# Designing a minibinder against a bacterial DUF968 domain-containing protein

The target is a DUF968 domain-containing protein from bacteria.

Target sequence: MTDRKGYRQWNSTLRRRTPLRANKRLRPVGDKKRERWERAYGSEERVTFVGRMECCVPGCENPSECAHLPGSGGMGMKGPYTETINLCPRHHRHDFDGSLHDLGSVERFDAKWKTDLRQVAKDLQRKWRERDE

Starting minibinder: DDDDDEEDLEELKRYLAEKIEYSFRNEGGNLRELWRDANEYFVRRFGPDLYEDFKYYFWYYYYYYRRRYQQ

In silico complex, binder last:
């Protein structure tokens, strides 16, 4: 319809830059990147939804980010958004001892933190699907 | 394309550094508010392909400024 469609006008794709590279336009690069992102994260709404949740580790009250289960993706690719969990950076990122990326496996993480991350992923998908109810 | 990504990444990093420093200087550095505000701004302003960078730099600047503005 118009450039002022509310659901799209604040997305950074509305302010795209195409300087200097006029002859590299066989297909929109943003479309491919968008599709990969949607497979990995679902939607902006889902990212916001997870960002409002607390970390799934018992006793942790930090806000969470979308974290993919180890091994859910192919070579260098992120796994699907259905294989994500709500973790804070302390428990997710390689910068921190005992995090999911530091330990490298669901089994080691679950043993350390007394979690069931595969069940957490299923629970997150259920909560996401039922968010309107 | 590549040039758009680099410019967007620089803008994102500048936004996060400025937003987070402002928060510690003027608003006490409340993590829940900072994360919520930054996350909502990110999804409105930037492409989804920068989400990993957003997560990384948010926490990088958060801990950087927390060290500088709190005992």
């Amino acid at each position: 319809m118009t450039d002022r469609k509310g659901y799209r006008q604040w997305n950074s794709t509305l302010r795209r830059r195409t300087p200097l590279r006029a002859n590299k336009r066989l297909r929109p690069v943003g479309d491919k990147k968008r599709e990969r992102w949607e497979r990995a994260y679902g939607s902006e709404e889902r990212v916001t939804f997870v960002g409002r949740m607390e970390c799934c580790v018992p006793g942790c009250e930090n806000p969470s980010e979308c974290a993919h289960l180890p091994g859910s993706g192919g070579m260098g690719m992120k796994g699907p958004y259905t294989e994500t969990i709500n973790l804070c950076p302390r428990h997710h990122r390689h910068d921190f001892d005992g995090s999911l990326h530091d330990l490298g496996s669901v089994e080691r993480f679950d043993a350390k933190w007394k979690t069931d991350l595969r069940q957490v992923a299923k629970d997150l998908q259920r909560k996401w699907r039922e968010r309107d109810e | 394309d590549d040039d758009d990504d680099e410019e967007d990444l620089e803008e994102l990093k500048r936004y996060l550094a400025e937003k987070i420093e402002y928060s510690f200087r003027n608003e006490g550095g409340n993590l829940r508010e900072l994360w919520r505000d930054a996350n909502e701004y990110f999804v409105r302003r930037f492409g989804p392909d920068l989400y990993e960078d957003f997560k990384y730099y948010f926490w990088y600047y958060y801990y950087y400024y927390r060290r500088r503005y709190q005992q």

Every structure and outcome here is a computed prediction, and none has been checked by experiment.

## Round 1: E40R/R44E

In the binder's second helix, Glu40 forms a salt bridge with the target's Arg52, while Arg44 has no steady partner. What happens if they trade charges?

The swap is predicted to impair binding, and the starting sequence remains the working design. No reliable bound arrangement emerges. Facing Arg52 with another arginine probably turns attraction into repulsion, though the mutation at 44 could also contribute.

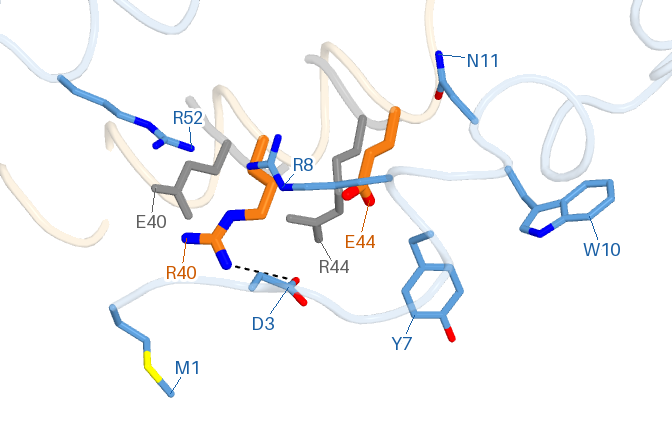
E40R/R44E with target residues including Arg52, Tyr7 and Trp10; in the close-ups, old side chains are gray, new ones orange and target residues blue. Here and below, any dashes link polar atoms that lie close in one sampled model; only those that persist from model to model count as bonds in the text.

## Round 2: N39L

Asn39, in the same helix, only grazes the target's Val47, Thr48 and Gly51. How does a nonpolar residue of similar size fare?

Leucine is predicted to improve binding, and N39L enters the working design. Leu39 packs against Val47 as the binder shifts, while the binder's Glu52 stops packing against the target's Lys78. A hydrocarbon side chain probably suits this patch better than an amide, which is costly to withdraw from water.

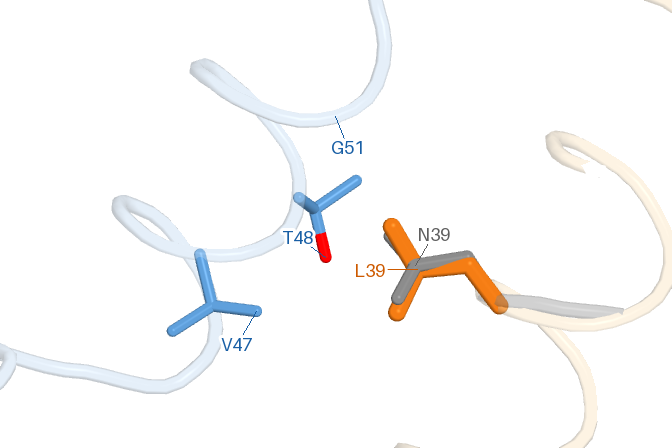
N39L near target Val47, Thr48 and Gly51, with the old binder overlaid on the new pose.

## Round 3: E7L

Glu7, in the binder's first helix, brushes the target's Arg17 and Arg21. Does leucine make a difference here?

Predicted binding stays about the same, so Glu7 remains. Leu7 finds no steady partner. The binder shifts, with Asp8 gaining a salt bridge to the target's Lys24 and Pro48 packing against the target's Arg34, but these bring no net benefit.

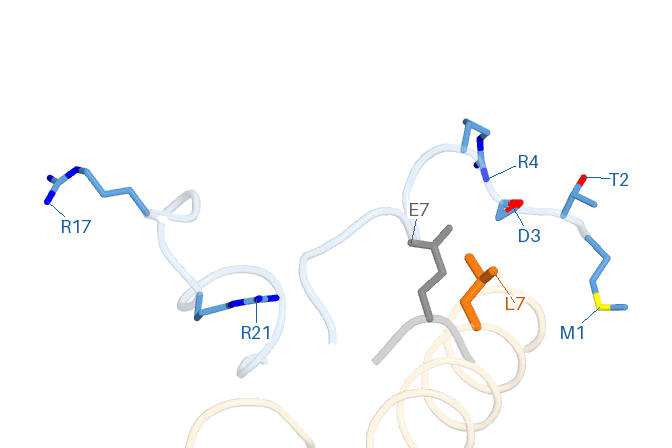
E7L with target residues including Arg17 and Arg21.

## Round 4: A17L

Ala17, also in the first helix, has no consistent contact with the target. What does a larger side chain do?

It leaves predicted binding essentially unchanged and is not adopted. Although the binder moves, Leu17 is no more engaged than alanine was, so its extra surface apparently goes unused.

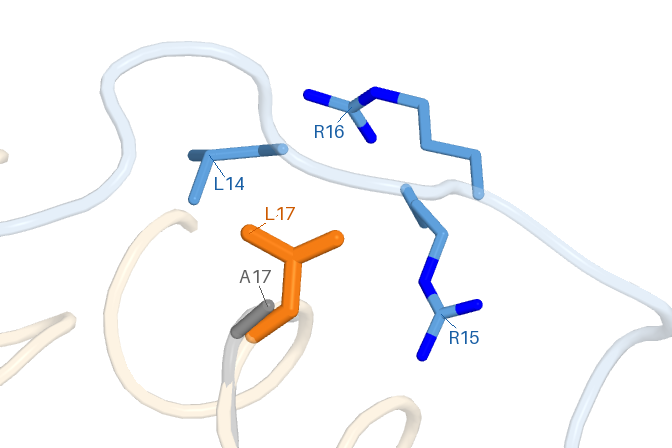
A17L near target Leu14, Arg15 and Arg16, with the old binder overlaid on the new pose.

## Round 5: R25V

Farther along that helix, Arg25 also lacks a steady target partner. Does exchanging it for a small, uncharged valine matter?

Hardly at all, by prediction, and Arg25 stays. Val25 makes no lasting contact either. The binder's Pro48 again settles against the target's Arg34 in a shifted pose, with no overall gain.

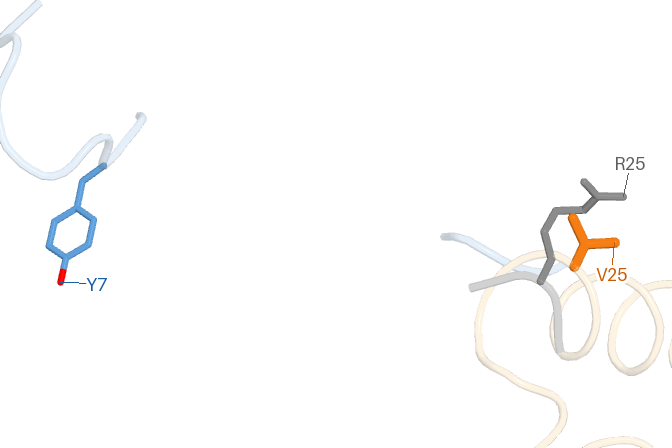
R25V shown with target Tyr7.

## Round 6: E7V/E21F

The binder's Glu7 lies at the edge of the target's Arg17 and Arg21, and its Glu21 skims the target's Trp10. What if both acids become hydrophobic?

The pair has little effect on predicted binding and is set aside. In the shifted complex, Val7 only grazes Arg21 and Phe21 has no steady contact. An aromatic ring can stack on tryptophan, but proximity alone does not make it happen.

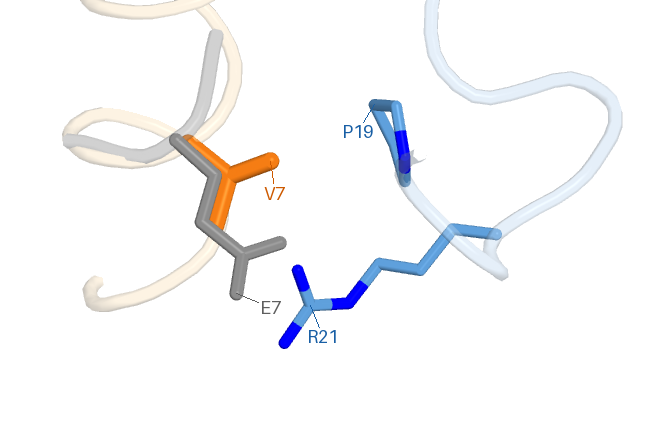
E7V near target Pro19 and Arg21, with the old binder overlaid on the new pose.

## Round 7: L39W/Y56W

Leu39 packs against the target's Val47, while Tyr56, in the binder's third helix, lightly touches the target's Arg93. What comes of tryptophan at both positions?

This is predicted to impair binding severely, and both mutations are discarded. The model finds no dependable placement for the binder. Tryptophan may be too bulky for the space beside Val47, but the loss cannot be assigned to either mutation alone.

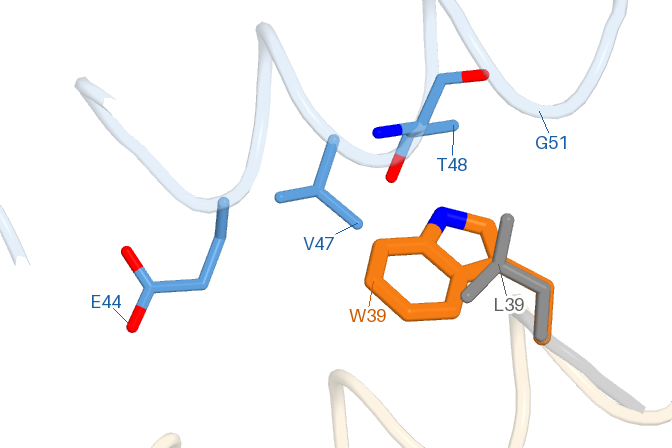
L39W near target Glu44, Val47, Thr48 and Gly51, with the variant overlaid on the earlier design's pose.

## Round 8: E11T/F46E

Glu11, in the first helix, brushes the target's Arg17, Thr18 and Pro19. Phe46, in the binder loop after the second helix, grazes the target's Arg25. How do threonine and glutamate compare?

Predicted binding holds level, and the working design is unchanged. Neither new residue has a steady partner, so Glu46 forms no salt bridge with Arg25. As the pose shifts, the binder's Tyr51 gains a hydrogen bond to the backbone of the target's Cys66.

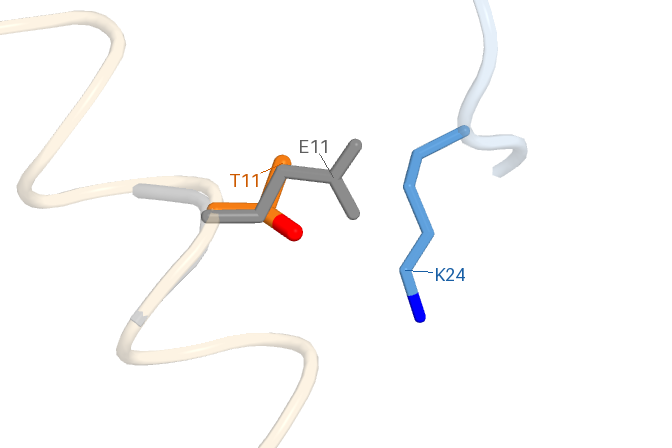
E11T shown with target Lys24, with the old binder overlaid on the new pose.

## Round 9: Y61F

Tyr61, in the third helix, makes no regular contact with the target. Does its hydroxyl group count for anything?

Removing it makes no appreciable difference to predicted binding, and tyrosine is retained. The pose shifts, but Phe61 also stays off the target, suggesting that the hydroxyl has no interface role.

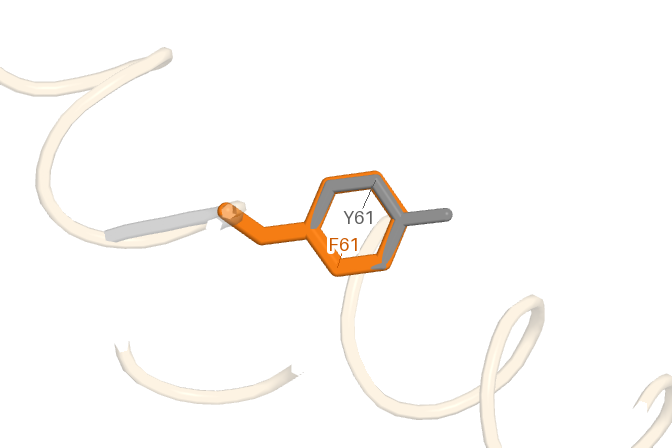
Y61F, with the old binder overlaid on the new pose and no target residue near enough to draw.

## Round 10: D8Y/D49A

Asp8, in the first helix, has no steady partner. Asp49, in the loop before the third helix, began with a salt bridge to the target's Lys33 but now only brushes it. What follows from tyrosine at 8 and alanine at 49?

The prediction is about the same as before, so neither is kept. Tyr8 packs against the target's Arg27, and Ala49 grazes Arg27, Val29 and Lys33. The binder shifts and its Tyr51 again bonds to the target's Cys66 backbone. The acid at 49 seems dispensable, although the two mutations could be offsetting each other.

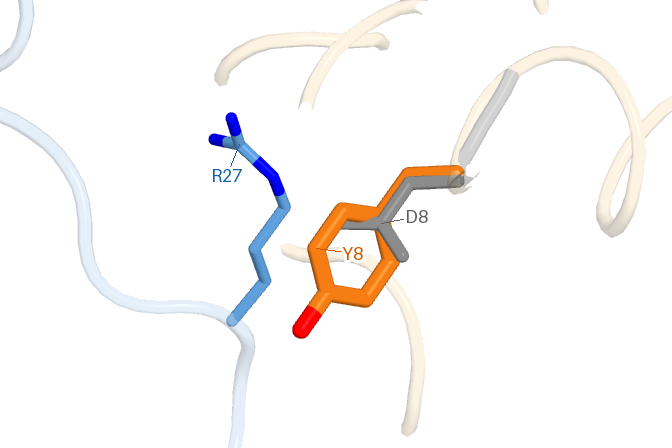
D8Y beside target Arg27, with the old binder overlaid on the new pose.

## Round 11: L31Y

Leu31, in the second helix, rests on Asn62 and Pro63 in a target loop. How does tyrosine, with its ring and hydroxyl, do here?

Tyrosine is predicted to impair binding, so Leu31 stays. Tyr31 keeps that packing and adds a hydrogen bond to the Pro63 backbone. In the shifted pose, the binder's Arg32 also packs on Pro63, and its Pro48 on the target's Arg34 and Glu44. These contacts do not explain the loss; perhaps the larger ring seats the helix less comfortably.

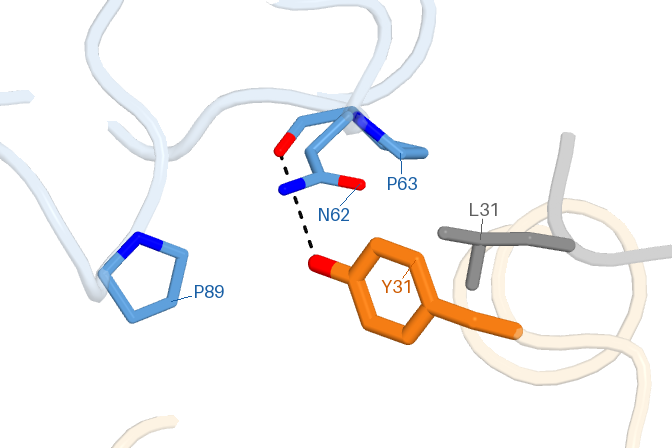
L31Y with target Asn62, Pro63 and Pro89.

## Round 12: Y65H

The binder's Tyr65, in the third helix, has no stable target contact. What about the smaller, more polar ring of histidine?

Binding is predicted to be much the same, and Tyr65 remains. The binder moves, but His65 is equally unengaged, consistent with a position outside the interface.

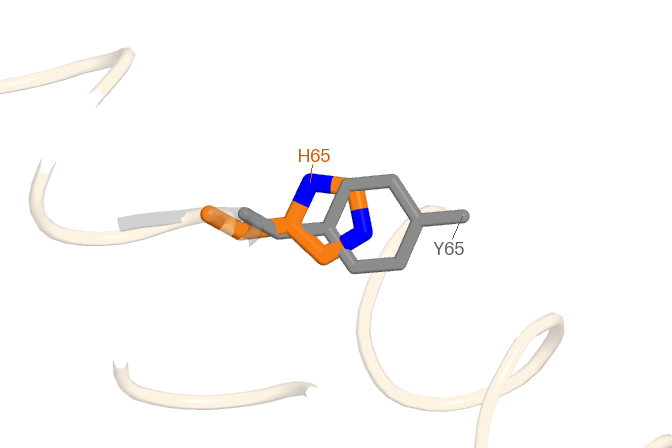
Y65H, with the old binder overlaid on the new pose and no target residue within drawing range.

## Round 13: D49W

Asp49 still makes only glancing contact with the target's Lys33. What happens when this loop position holds tryptophan?

The mutation is predicted to improve binding greatly and joins the working design. Trp49 packs against Lys33. Lysine has a long hydrocarbon stem beneath its charge, and a broad ring can probably cover it in a way that aspartate and alanine cannot. The binder also shifts, and its Tyr51 bonds to the target's Cys66 backbone, but that bond appeared in rounds 8 and 10 without an overall benefit.

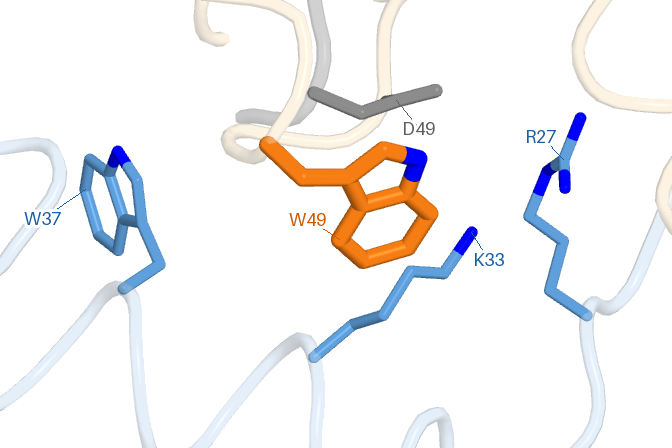
D49W with target Arg27, Lys33 and Trp37.

## Round 14: L39I/Y56F

Leu39 sits against the target's Val47, and Tyr56 skims the target's Arg93. How do two conservative replacements fare?

Together they are predicted to impair binding, and neither is carried forward. With the binder repositioned, Ile39 packs on Thr48 instead of Val47. Phe56 still only brushes Arg93, while the backbone of the binder's Lys55 gains a hydrogen bond to that arginine. Altered packing at 39 is a plausible cause, but this pair does not isolate it.

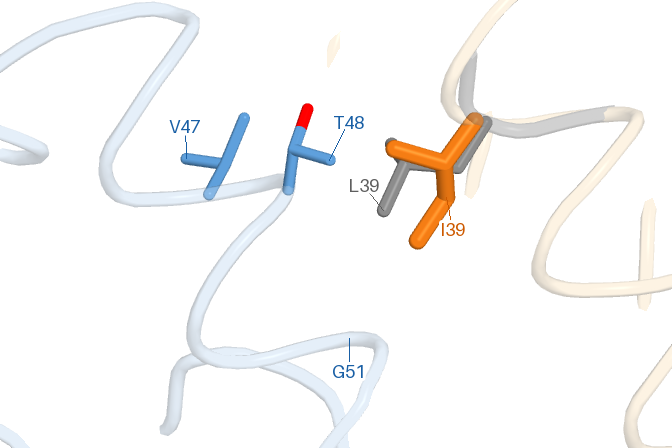
L39I near target Val47, Thr48 and Gly51, with the old binder overlaid on the new pose.

## Round 15: V43E

Val43, in the second helix, packs against the target's Glu44. What does glutamate do in its place?

A large loss of binding is predicted, and Val43 stays. Glu43 packs against and hydrogen-bonds to Thr48 instead. The binder shifts, bringing its Leu31 onto the target's Asn62 and its Tyr51 onto Cys66. The likely trouble is a negative charge near Glu44, at a cost that the new hydrogen bond does not repay.

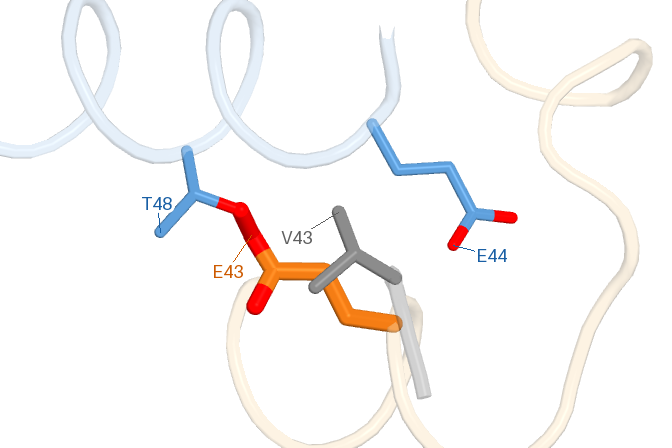
V43E with target Glu44 and Thr48.

## Round 16: Y15W/W35L

Tyr15, in the first helix, has no steady partner. Trp35, in the second, packs on the target's Gly51, Pro63 and Glu65 and hydrogen-bonds to the backbone at Gly51 and Ser64. What if 15 becomes tryptophan and 35 leucine?

The combination is predicted to impair binding sharply and is dropped. No trustworthy bound pose is found. Leucine has neither tryptophan's broad face nor its ring NH, making W35L the likelier cause, although Y15W is not tested separately.

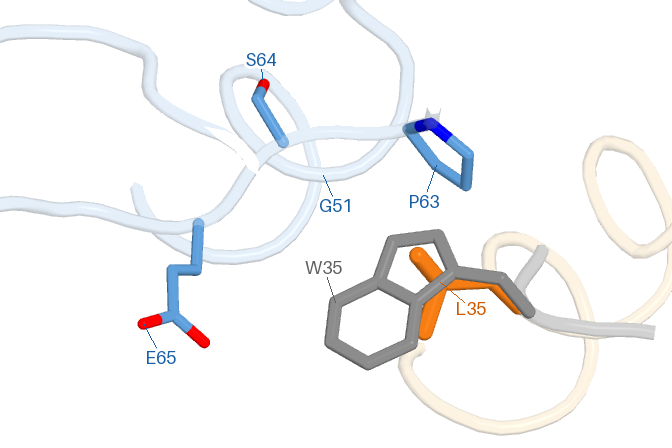
W35L with target Gly51, Pro63, Ser64 and Glu65.

## Round 17: L39I

Leu39 packs on the target's Val47. What does isoleucine do here when Tyr56 is left alone?

By itself, L39I is predicted to impair binding, so leucine stays and this mutation could account for the loss in round 14. The pose shifts, yet Ile39 still packs on Val47, so the contacts offer no clear explanation. Isoleucine branches closer to the backbone, which may fit the site or the helix less well.

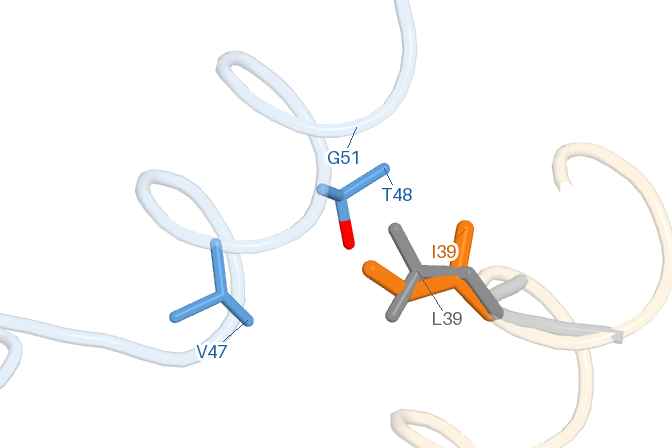
L39I alone beside target Val47, Thr48 and Gly51, with the old binder overlaid on the new pose.

## Round 18: E40D/E52D

Glu40 forms a salt bridge with the target's Arg52. The binder's Glu52, in the third helix, hydrogen-bonds to the target's Tyr41 and both packs against and forms a salt bridge with Lys78. What if each acid is one carbon shorter?

The shorter pair is predicted to improve binding, and both enter the working design. The salt bridges and the hydrogen bond survive a shift in pose, and Asp52 now packs on Tyr41 rather than Lys78. Less flexible side chains may make the same pairings at a lower cost in motion, though neither mutation can be credited individually.

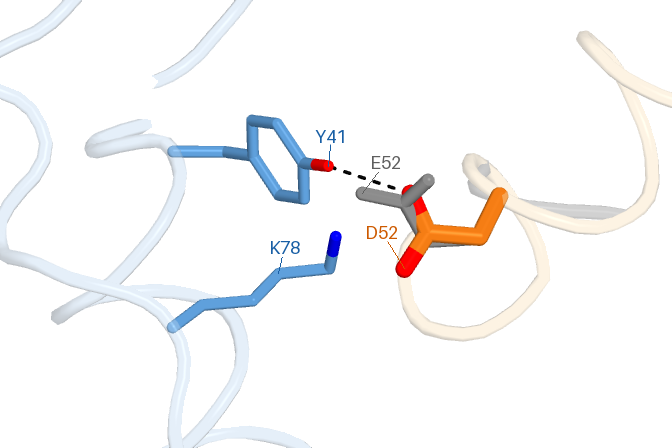
E52D with target Tyr41 and Lys78, with the old binder overlaid on the new pose.

## Round 19: K55V

Lys55, in the third helix, packs on the target's Glu65 and hydrogen-bonds to Tyr41 and the Cys66 backbone. How does valine compare?

Predicted binding scarcely changes, and Lys55 is retained. Val55 still packs on Glu65 but loses the hydrogen bonds, and in the shifted pose the binder's Trp35 no longer packs on Glu65. The contacts do not explain this tolerance; possibly lysine's bonds only just repay the cost of burying its charge.

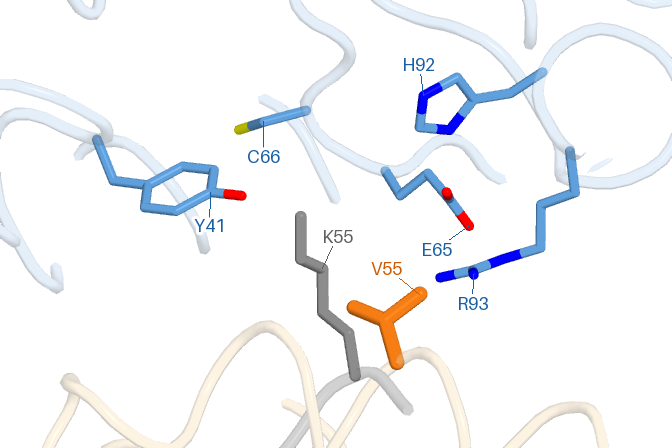
K55V with target Tyr41, Glu65, Cys66, His92 and Arg93.

## The resulting design

The best design is that of round 18, carrying N39L/E40D/D49W/E52D. It is predicted to bind far better than the starting sequence, with a confidently modelled interface.

Final minibinder: DDDDDEEDLEELKRYLAEKIEYSFRNEGGNLRELWRDALDYFVRRFGPWLYDDFKYYFWYYYYYYRRRYQQ

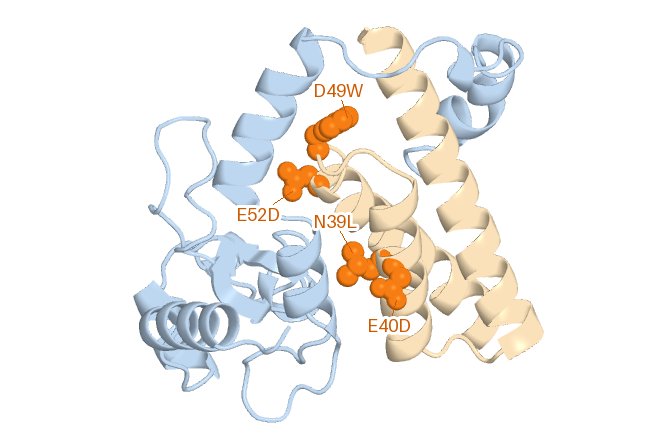
The whole final complex, with the target pale blue, the binder pale orange and side chains that differ from the start as orange spheres.

## What does this target want from a binder?

The predictions favor an interface carried by the binder's second and third helices and the loop between them. In the second helix, they favor Leu31 on the target's Pro63, and Trp35 covering Pro63 and Glu65 while bonding to the Gly51 backbone. Position 43 suits a small nonpolar residue beside the target's Glu44. Leucine is the best residue tried at 39, although its packing on Val47 is not a steady feature of the final model.

In the loop, the favored residue at 49 is a large aromatic, with Trp49 lying against the target's Lys33 and Arg34, next to Pro48 on Trp37. Short acids, tested as a pair, are preferred at 40 and 52, facing the target's Arg52 and Lys78 respectively. The binder's Tyr51, Trp59 and Tyr63 pack on the target's Tyr41 and Val47, Pro89, and Phe96 respectively, though they are never varied. Position 55 tolerates lysine or valine against Glu65.

The predictions argue against an acid at 43, tyrosine at 31 and isoleucine at 39. Less certainly, because other mutations accompany them, they disfavor a positive charge at 40, tryptophan at 39 or 56, and the loss of Trp35. The changes tried at loosely engaged positions in the first helix, or at 61 and 65, bring no predicted gain.